The target is a GNAT family acetyltransferase from Filifactor. Its binding site spans helices, strands and loops, with a mix of aromatic, aliphatic and charged side chains.

Target sequence: MVLFGKYVKLSPMQLEDVEKMISWERHEDILFADYNFPPWSAKEQKKWFLSKTSGTKQCFSIFDREGVLIGYISLRKVNPLLKTGEIGILLRPSAIGKKYGRDALRTFLKWATESEKFRKLKLTVARYNDRAIACYQSVGFVLKRKFFDYCYNDQIVPFEIEGWEKIAPYFKYSGSHLFVQYYEMQIHRDNIRYGA

Starting minibinder, 83 residues: MIIKQEAVIVRDPDGTELADVFLAKTAKEPDVVHGHLALTDLDGKPSSAFASFKNADELRAYLAGNSDEVRDKVVALFEKVAS

Predicted complex (target, then binder):
């Protein structure tokens, strides 16, 4: 099933899309390095793809109007009785800031709530990702809880890098381990904003 | 008594958890690293277990069903704890 938004097209992810995504330009900002694909082998690519689409999980590739692969949306942790699930969304760096994320998210949510009858969907996002948080809020996601989780990236030393004063409060040490704040955000089907 | 401990979470690019691992070494067993490992292997199968490792090779074998990224990051965690 292909889903059409204003600026994007969503198609069920294909295995060949994974190889294209691994070849994308990379985030150079260390705060966003975890959005870069690892250099997976062909075997690992296939297994990752199958893991994203097994059981009740679904994954849509995001294309722009010219047919360029610009991202994907994953659906996981599906509860078929409660009609709830968790989504992840990724855009390639060059597609960020061009309304593609919001359009793709609205397109996906319309399908998820109208065709698949989902009641609520949730996601998590790092507190320092202001662009993503603003995008989710514009679609109708609301904050449900805040939590701290391990910050794995050894290059992130938030209290030692000049210019990071705005985001340093989103981090804390507990013992020798660095933690970063996340938002868990949720959208109810009745609150989706299908605006401009 | 725990004398060293480390943790790591490994996620794919859209935030899906691939591994959530805690490793610790105790004074009573200084040559053994104990772990709680919540893993999603390459087939998408989740597991959560306690296990113990005497060396990095045992841990690598335990993680044979996981990606190279998960294995490398968790083995690096082991080396911090075992040192």
């Amino acid at each position: 099933m292909v889903l059409f938004g204003k600026y994007v097209k969503l198609s069920p992810m294909q295995l060949e899309d994974v190889e294209k995504m691994i070849s994308w330009e990379r985030h150079e900002d260390i705060l966003f390095a975890d959005y870069n694909f690892p250099p997976w082998s062909a075997k690992e690519q296939k297994k990752w793809f199958l893991s994203k689409t097994s059981g009740t999980k679904q994954c849509f590739s995001i294309f722009d109007r010219e047919g360029v692969l610009i991202g994907y949306i994953s659906l996981r942790k599906v509860n078929p009785l409660l009609k709830t699930g968790e989504i992840g969304i990724l855009l390639r760096p060059s597609a960020i800031g061009k309304k593609y994320g919001r359009d793709a998210l609205r397109t996906f949510l319309k399908w998820a709530t109208e065709s698949e009858k989902f009641r609520k969907l949730k996601l998590t996002v790092a507190r320092y990702n202001d662009r993503a948080i603003a995008c989710y809020q514009s679609v109708g996601f609301v904050l449900k809880r805040k939590f701290f989780d391990y910050c794995y990236n050894d290059q992130i030393v938030p209290f030692e890098i000049e210019g990071w004063e705005k985001i340093a409060p989103y981090f804390k040490y507990s013992g020798s381990h660095l933690f970063v704040q996340y938002y868990e955000m949720q959208i109810h089907r009745d609150n989706i904003r299908y605006g401009a | 008594m725990i004398i060293k401990q480390e943790a790591v979470i490994v996620r794919d690019p859209d935030g899906t958890e691939l591994a959530d691992v805690f490793l610790a070494k105790t004074a009573k067993e200084p040559d053994v690293v104990h772990g709680h490992l919540a893993l999603t292997d390459l087939d998408g199968k989740p597991s959560s277990a306690f296990a113990s490792f005497k060396n990095a090779d045992e841990l690598r074998a335990y993680l044979a069903g996981n990606s190279d990224e998960v294995r490398d990051k968790v083995v690096a965690l082991f080396e911090k704890v075992a040192s």

All structures and binding outcomes here come from computation, not from experiment. Each mutant is made from the working design, the best binder so far, and compared with it. Mutated positions always belong to the binder.

## Mutant 1

The mutations are T to D at position 16 and E to N at position 69. Loop residue T16 hydrogen bonds to target K52 and R76, while E69, in helix 2, rests against target P38. The mutant is predicted to bind better and becomes the working design. D16 forms salt bridges with both basic residues, and N69 keeps the proline contact. Charge pairing is a plausible cause, although the two mutations are not separated.

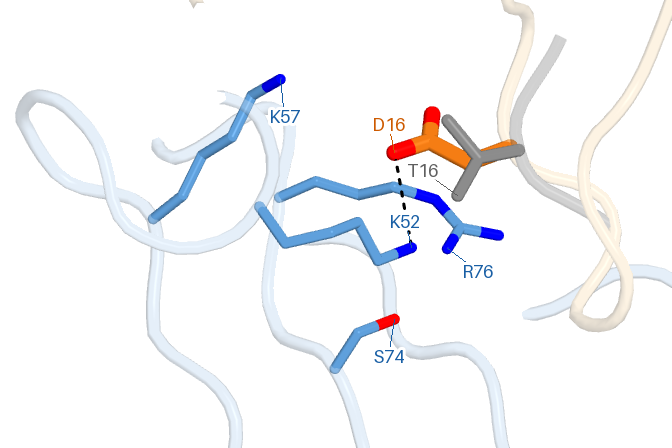
T to D at position 16 near target K52, K57, S74 and R76, with the old side chain gray, the new one orange and target residues blue. Dashes in these pictures mark polar contacts in a single prediction; only those that persist from model to model count as bonds in the text.

## Mutant 2

E to L at position 6 replaces a strand 1 residue that hydrogen bonds to target H177. The binder is expected to bind much more loosely, and the mutation is dropped. No reliable pose emerges, so the contacts cannot explain the loss.

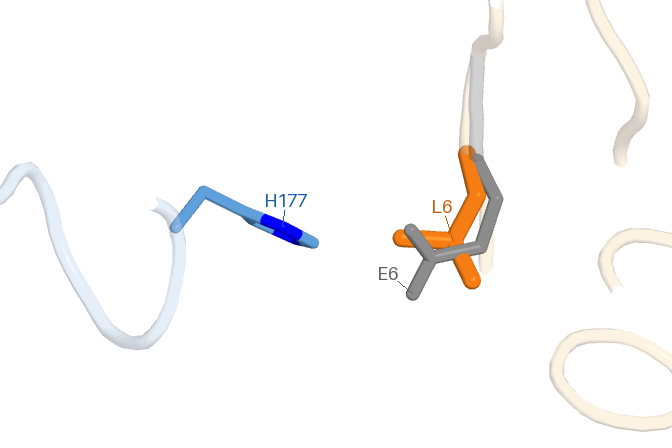
E to L at position 6 beside target H177, with the mutant laid onto the earlier pose.

## Mutant 3

N to D at position 66 alters a loop residue with no steady target contact. It improves predicted binding and is carried forward. D66 forms a salt bridge with target K47, which also gains contacts with binder T40, while binder D16 now reaches target K57. The added charge pairs probably account for the gain.

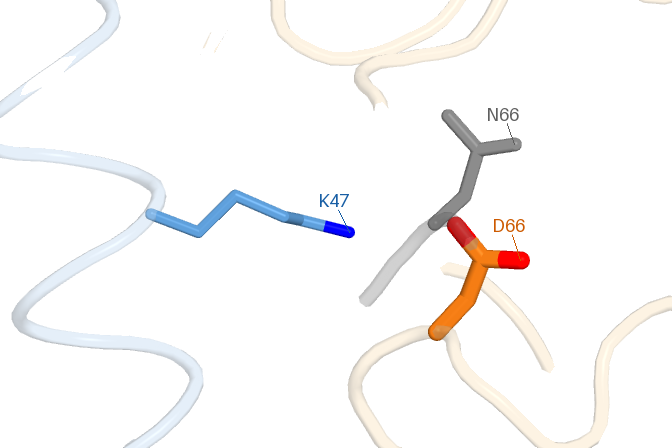
N to D at position 66 beside target K47.

## Mutant 4

A to K at position 82 changes a helix 2 residue that makes no lasting contact. The mutant is modelled to bind about as well as the working design and is not kept. The lysine also stays clear of the target, which likely explains the indifference.

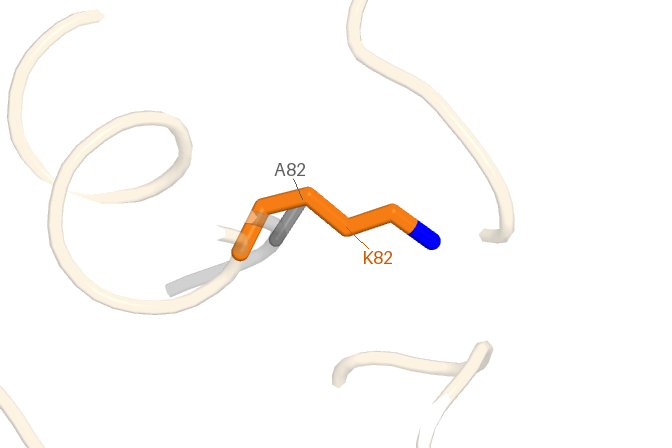
A to K at position 82, with no target residue close enough to draw.

## Mutant 5

This mutant combines E to N at position 6 with D to Q at position 14. E6 hydrogen bonds to target H177, while loop residue D14 forms salt bridges with target K52 and R76 and contacts Y72 and G88. Predicted binding becomes far looser, and both mutations are discarded. The pose is uncertain. Neutral glutamine cannot form those salt bridges, but either mutation could be responsible.

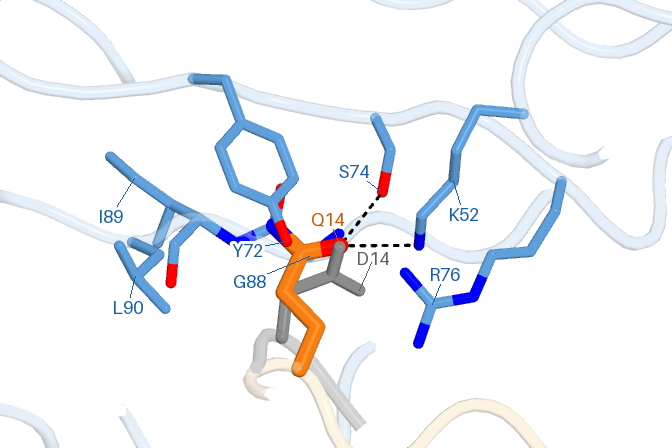
D to Q at position 14 among target K52, Y72, S74, R76 and L90.

## Mutant 6

The mutations are V to Y at position 8 and G to Q at position 44. V8, in strand 1, packs against target Y152, and G44, in strand 4, only grazes target K47, L50, S51 and S54. The pair greatly weakens computed binding and is not kept. Y8 still meets Y152 and Q44 remains peripheral, but binder T40 loses its hold on target K47. Added bulk at either position may disturb the fit.

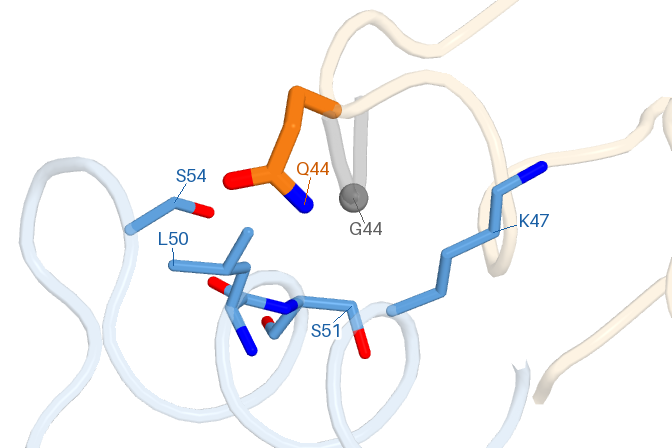
G to Q at position 44 near target K47, L50, S51 and S54.

## Mutant 7

L to K at position 42 replaces a loop residue lying against target K43. The mutant is predicted to bind better and becomes the working design. Binder K42 merely brushes target K47 and L50, so the contacts offer no clear reason for the gain.

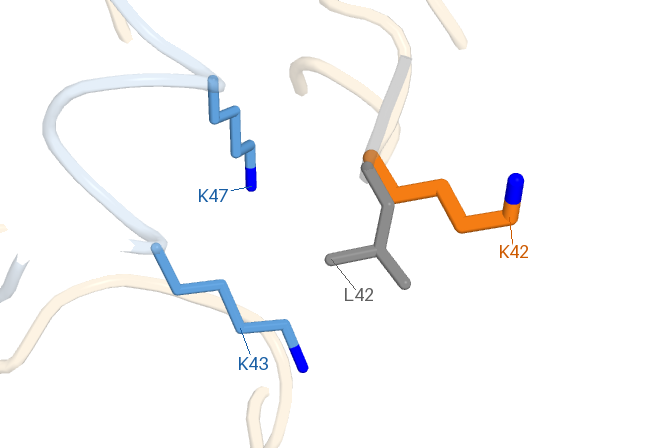
L to K at position 42 near target K43 and K47.

## Mutant 8

V to I at position 8 enlarges the side chain that packs against target Y152. The binder is expected to bind much as before, and valine stays. Isoleucine makes the same contact, suggesting that either branched side chain suits the aromatic ring.

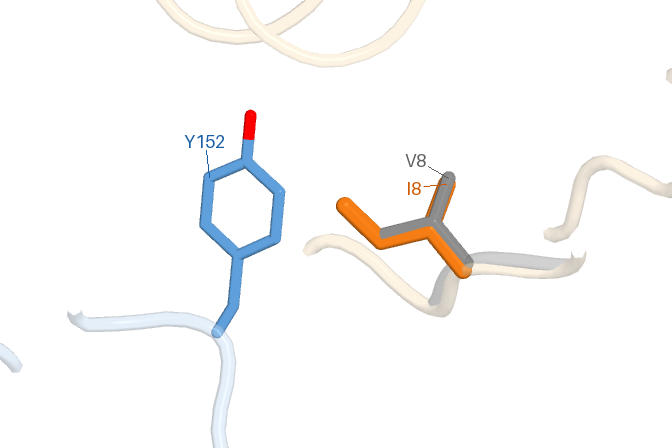
V to I at position 8 beside target Y152.

## Mutant 9

D to L at position 16 replaces the aspartate paired with target K52, K57 and R76. It weakens predicted binding and is dropped. Leucine lies against target S51 and R76, but this packing apparently cannot make up for the lost salt bridges.

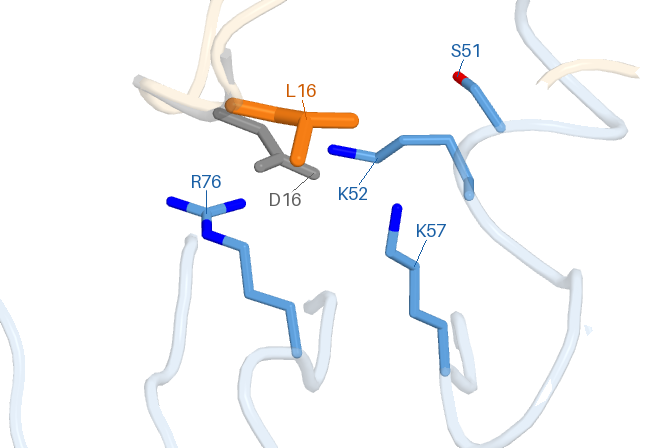
D to L at position 16 near target S51, K52, K57 and R76.

## Mutant 10

D to Y at position 66 changes the salt bridge partner of target K47. The mutant is modelled to bind far worse, so aspartate stays. Tyrosine finds no steady contact, and the backbone hydrogen bond from binder A7 to target Y152 disappears. As with the original asparagine, a neutral side chain seems a poorer match for the lysine.

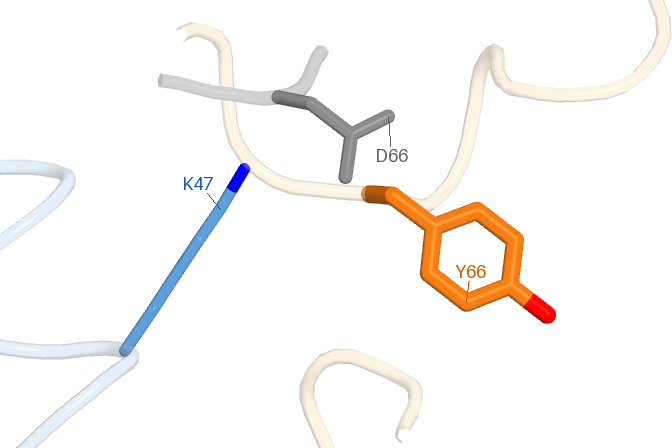
D to Y at position 66 beside target K47.

## Mutant 11

D to N at position 31 neutralizes a loop residue with no stable target contact. Predicted binding stays about the same, and the mutation is not adopted. Asparagine makes no steady contact either, so this charge probably matters little to the interface.

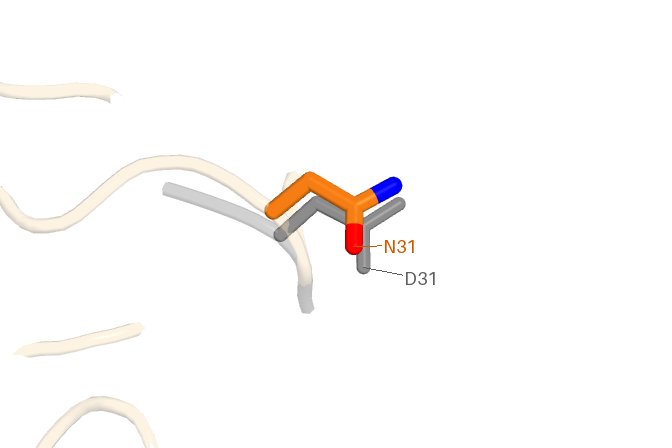
D to N at position 31, with no target residue in drawing range.

## Mutant 12

This mutant pairs E to G at position 6 with A to V at position 51. E6 hydrogen bonds to target H177, and A51, in strand 4, has no steady contact. The pair has little effect on computed binding and is not kept. Neither new residue engages the target. The H177 bond therefore looks dispensable, and its loss alone is unlikely to explain mutant 2.

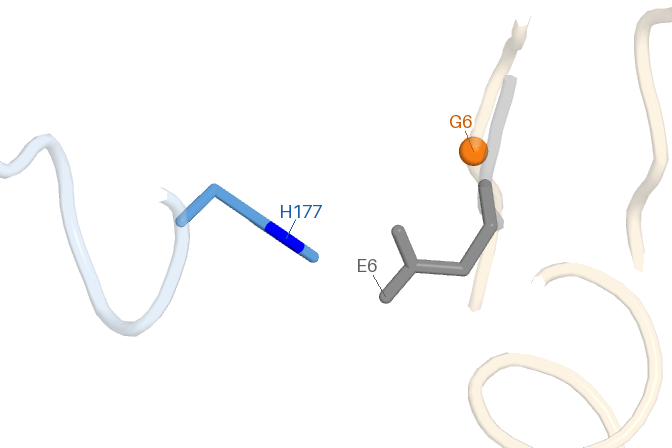
E to G at position 6 near target H177.

## Mutant 13

D to E at position 12 lengthens a strand 1 residue that packs against and hydrogen bonds to target W48 and forms a salt bridge with target K52. The mutant is predicted to bind far worse and is discarded. Glutamate keeps both polar contacts but loses the packing, and the pose shifts. Binder A7 and V8 leave target Y152, and binder R11 approaches the like-charged target K77. One extra methylene appears enough to displace the strand.

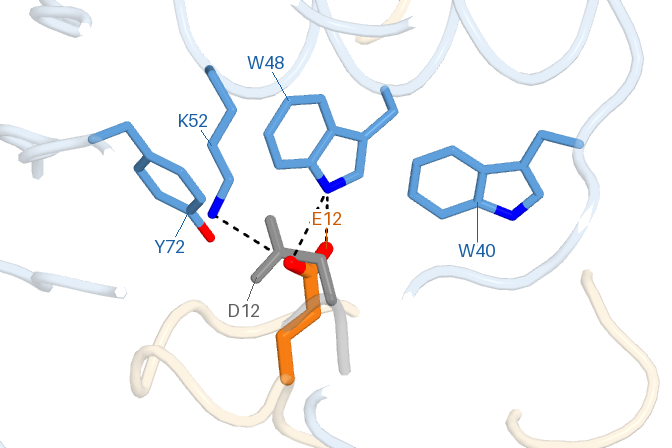
D to E at position 12 among target W40, W48, K52 and Y72.

## Mutant 14

K to P at position 42 replaces a residue that only skims target K47 and L50. The binder is expected to bind about as before, and lysine stays. Proline is equally peripheral, which suggests that the gain in mutant 7 does not depend on positive charge.

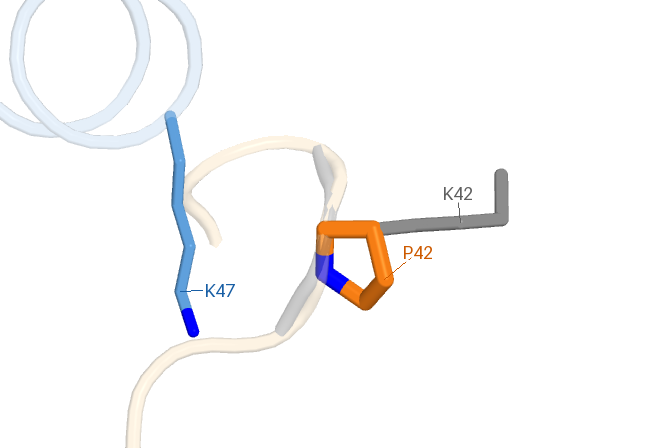
K to P at position 42 near target K47.

## Mutant 15

D to V at position 16 again replaces the partner of target K52, K57 and R76. It sharply weakens predicted binding and is dropped. Valine retains only the packing against R76, and binder A7 loses its bond to target Y152. Together with leucine, this suggests that the basic cluster is poorly served by a nonpolar side chain.

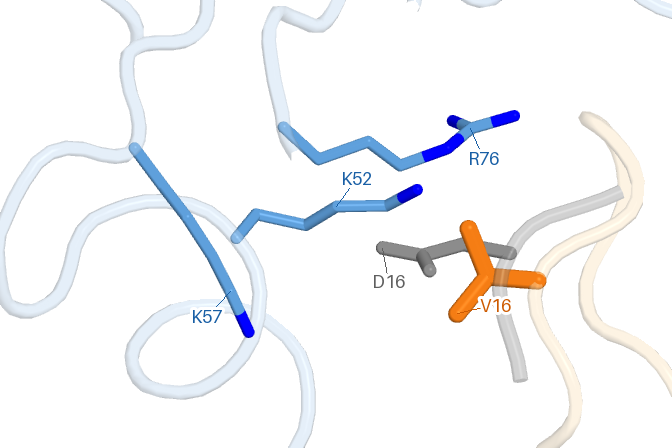
D to V at position 16 near target K52, K57 and R76.

## Mutant 16

The mutations are D to L at position 14 and K to D at position 42. D14 pairs with target K52 and R76 and hydrogen bonds to Y72 and S74, while binder K42 sits at the rim. The mutant is modelled to bind far worse and is not kept. L14 packs against target Y72, G88, I89 and L90 but loses the side-chain polar bonds, and D42 remains marginal. Position 14 is the likelier cause, although it is not isolated.

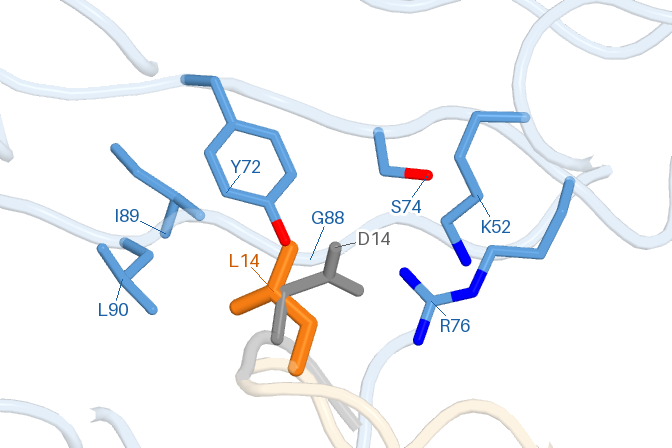
D to L at position 14 among target K52, Y72, R76, I89 and L90.

## Mutant 17

This mutant combines I to T at position 9 with D to N at position 14. I9, in strand 1, makes a backbone hydrogen bond to target Y152, and D14 holds its polar network around target K52 and R76. The binder is expected to bind much more loosely, and neither mutation is retained. No dependable pose is found. Asparagine keeps the size of aspartate without its charge, which may be the cause, but threonine could contribute.

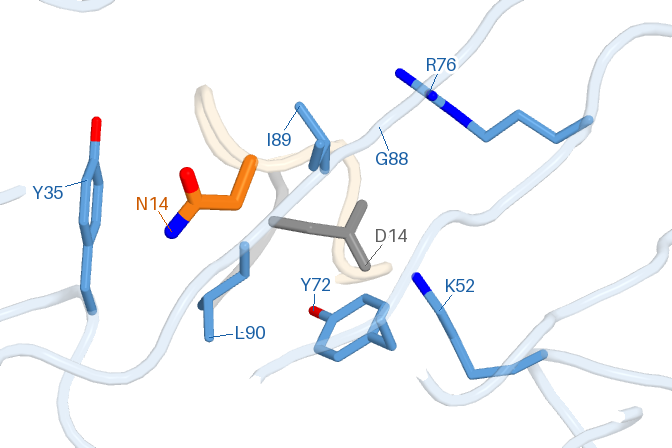
D to N at position 14 among target Y35, K52, Y72, R76 and L90.

## The final design

Mutant 7 is the best overall, carrying D16, K42, D66 and N69. It has a confidently modelled interface and is predicted to bind far better than the starting design.

Final sequence: MIIKQEAVIVRDPDGDELADVFLAKTAKEPDVVHGHLALTDKDGKPSSAFASFKNADELRAYLAGDSDNVRDKVVALFEKVAS

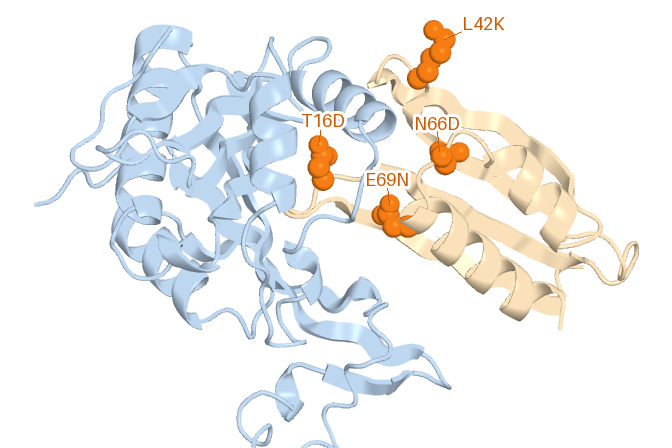
The final complex, with the target pale blue, the binder pale orange and side chains that differ from the start as orange spheres.

## What the target favors

The predictions favor aspartates facing the target's basic residues: binder D12 at K52 and W48, D14 at K52 and R76, D16 at K52, K57 and R76, and D66 at K47. The evidence for D14 is less direct, since it is only replaced alongside another mutation.

Around these charges, binder P13 packs against target Y35, F37 and L90, R11 pairs with target D149, and N69 contacts target P38 and W40. Target Y152 bonds to the backbone of binder positions 7 and 9 and accepts valine or isoleucine at position 8. Positions 31 and 82 tolerate the mutations tried, and position 42 does better with lysine or proline than with leucine.

The predictions disfavor neutral replacements at positions 14, 16 and 66, a longer acid at position 12, leucine at position 6, and tyrosine at position 8 combined with glutamine at position 44.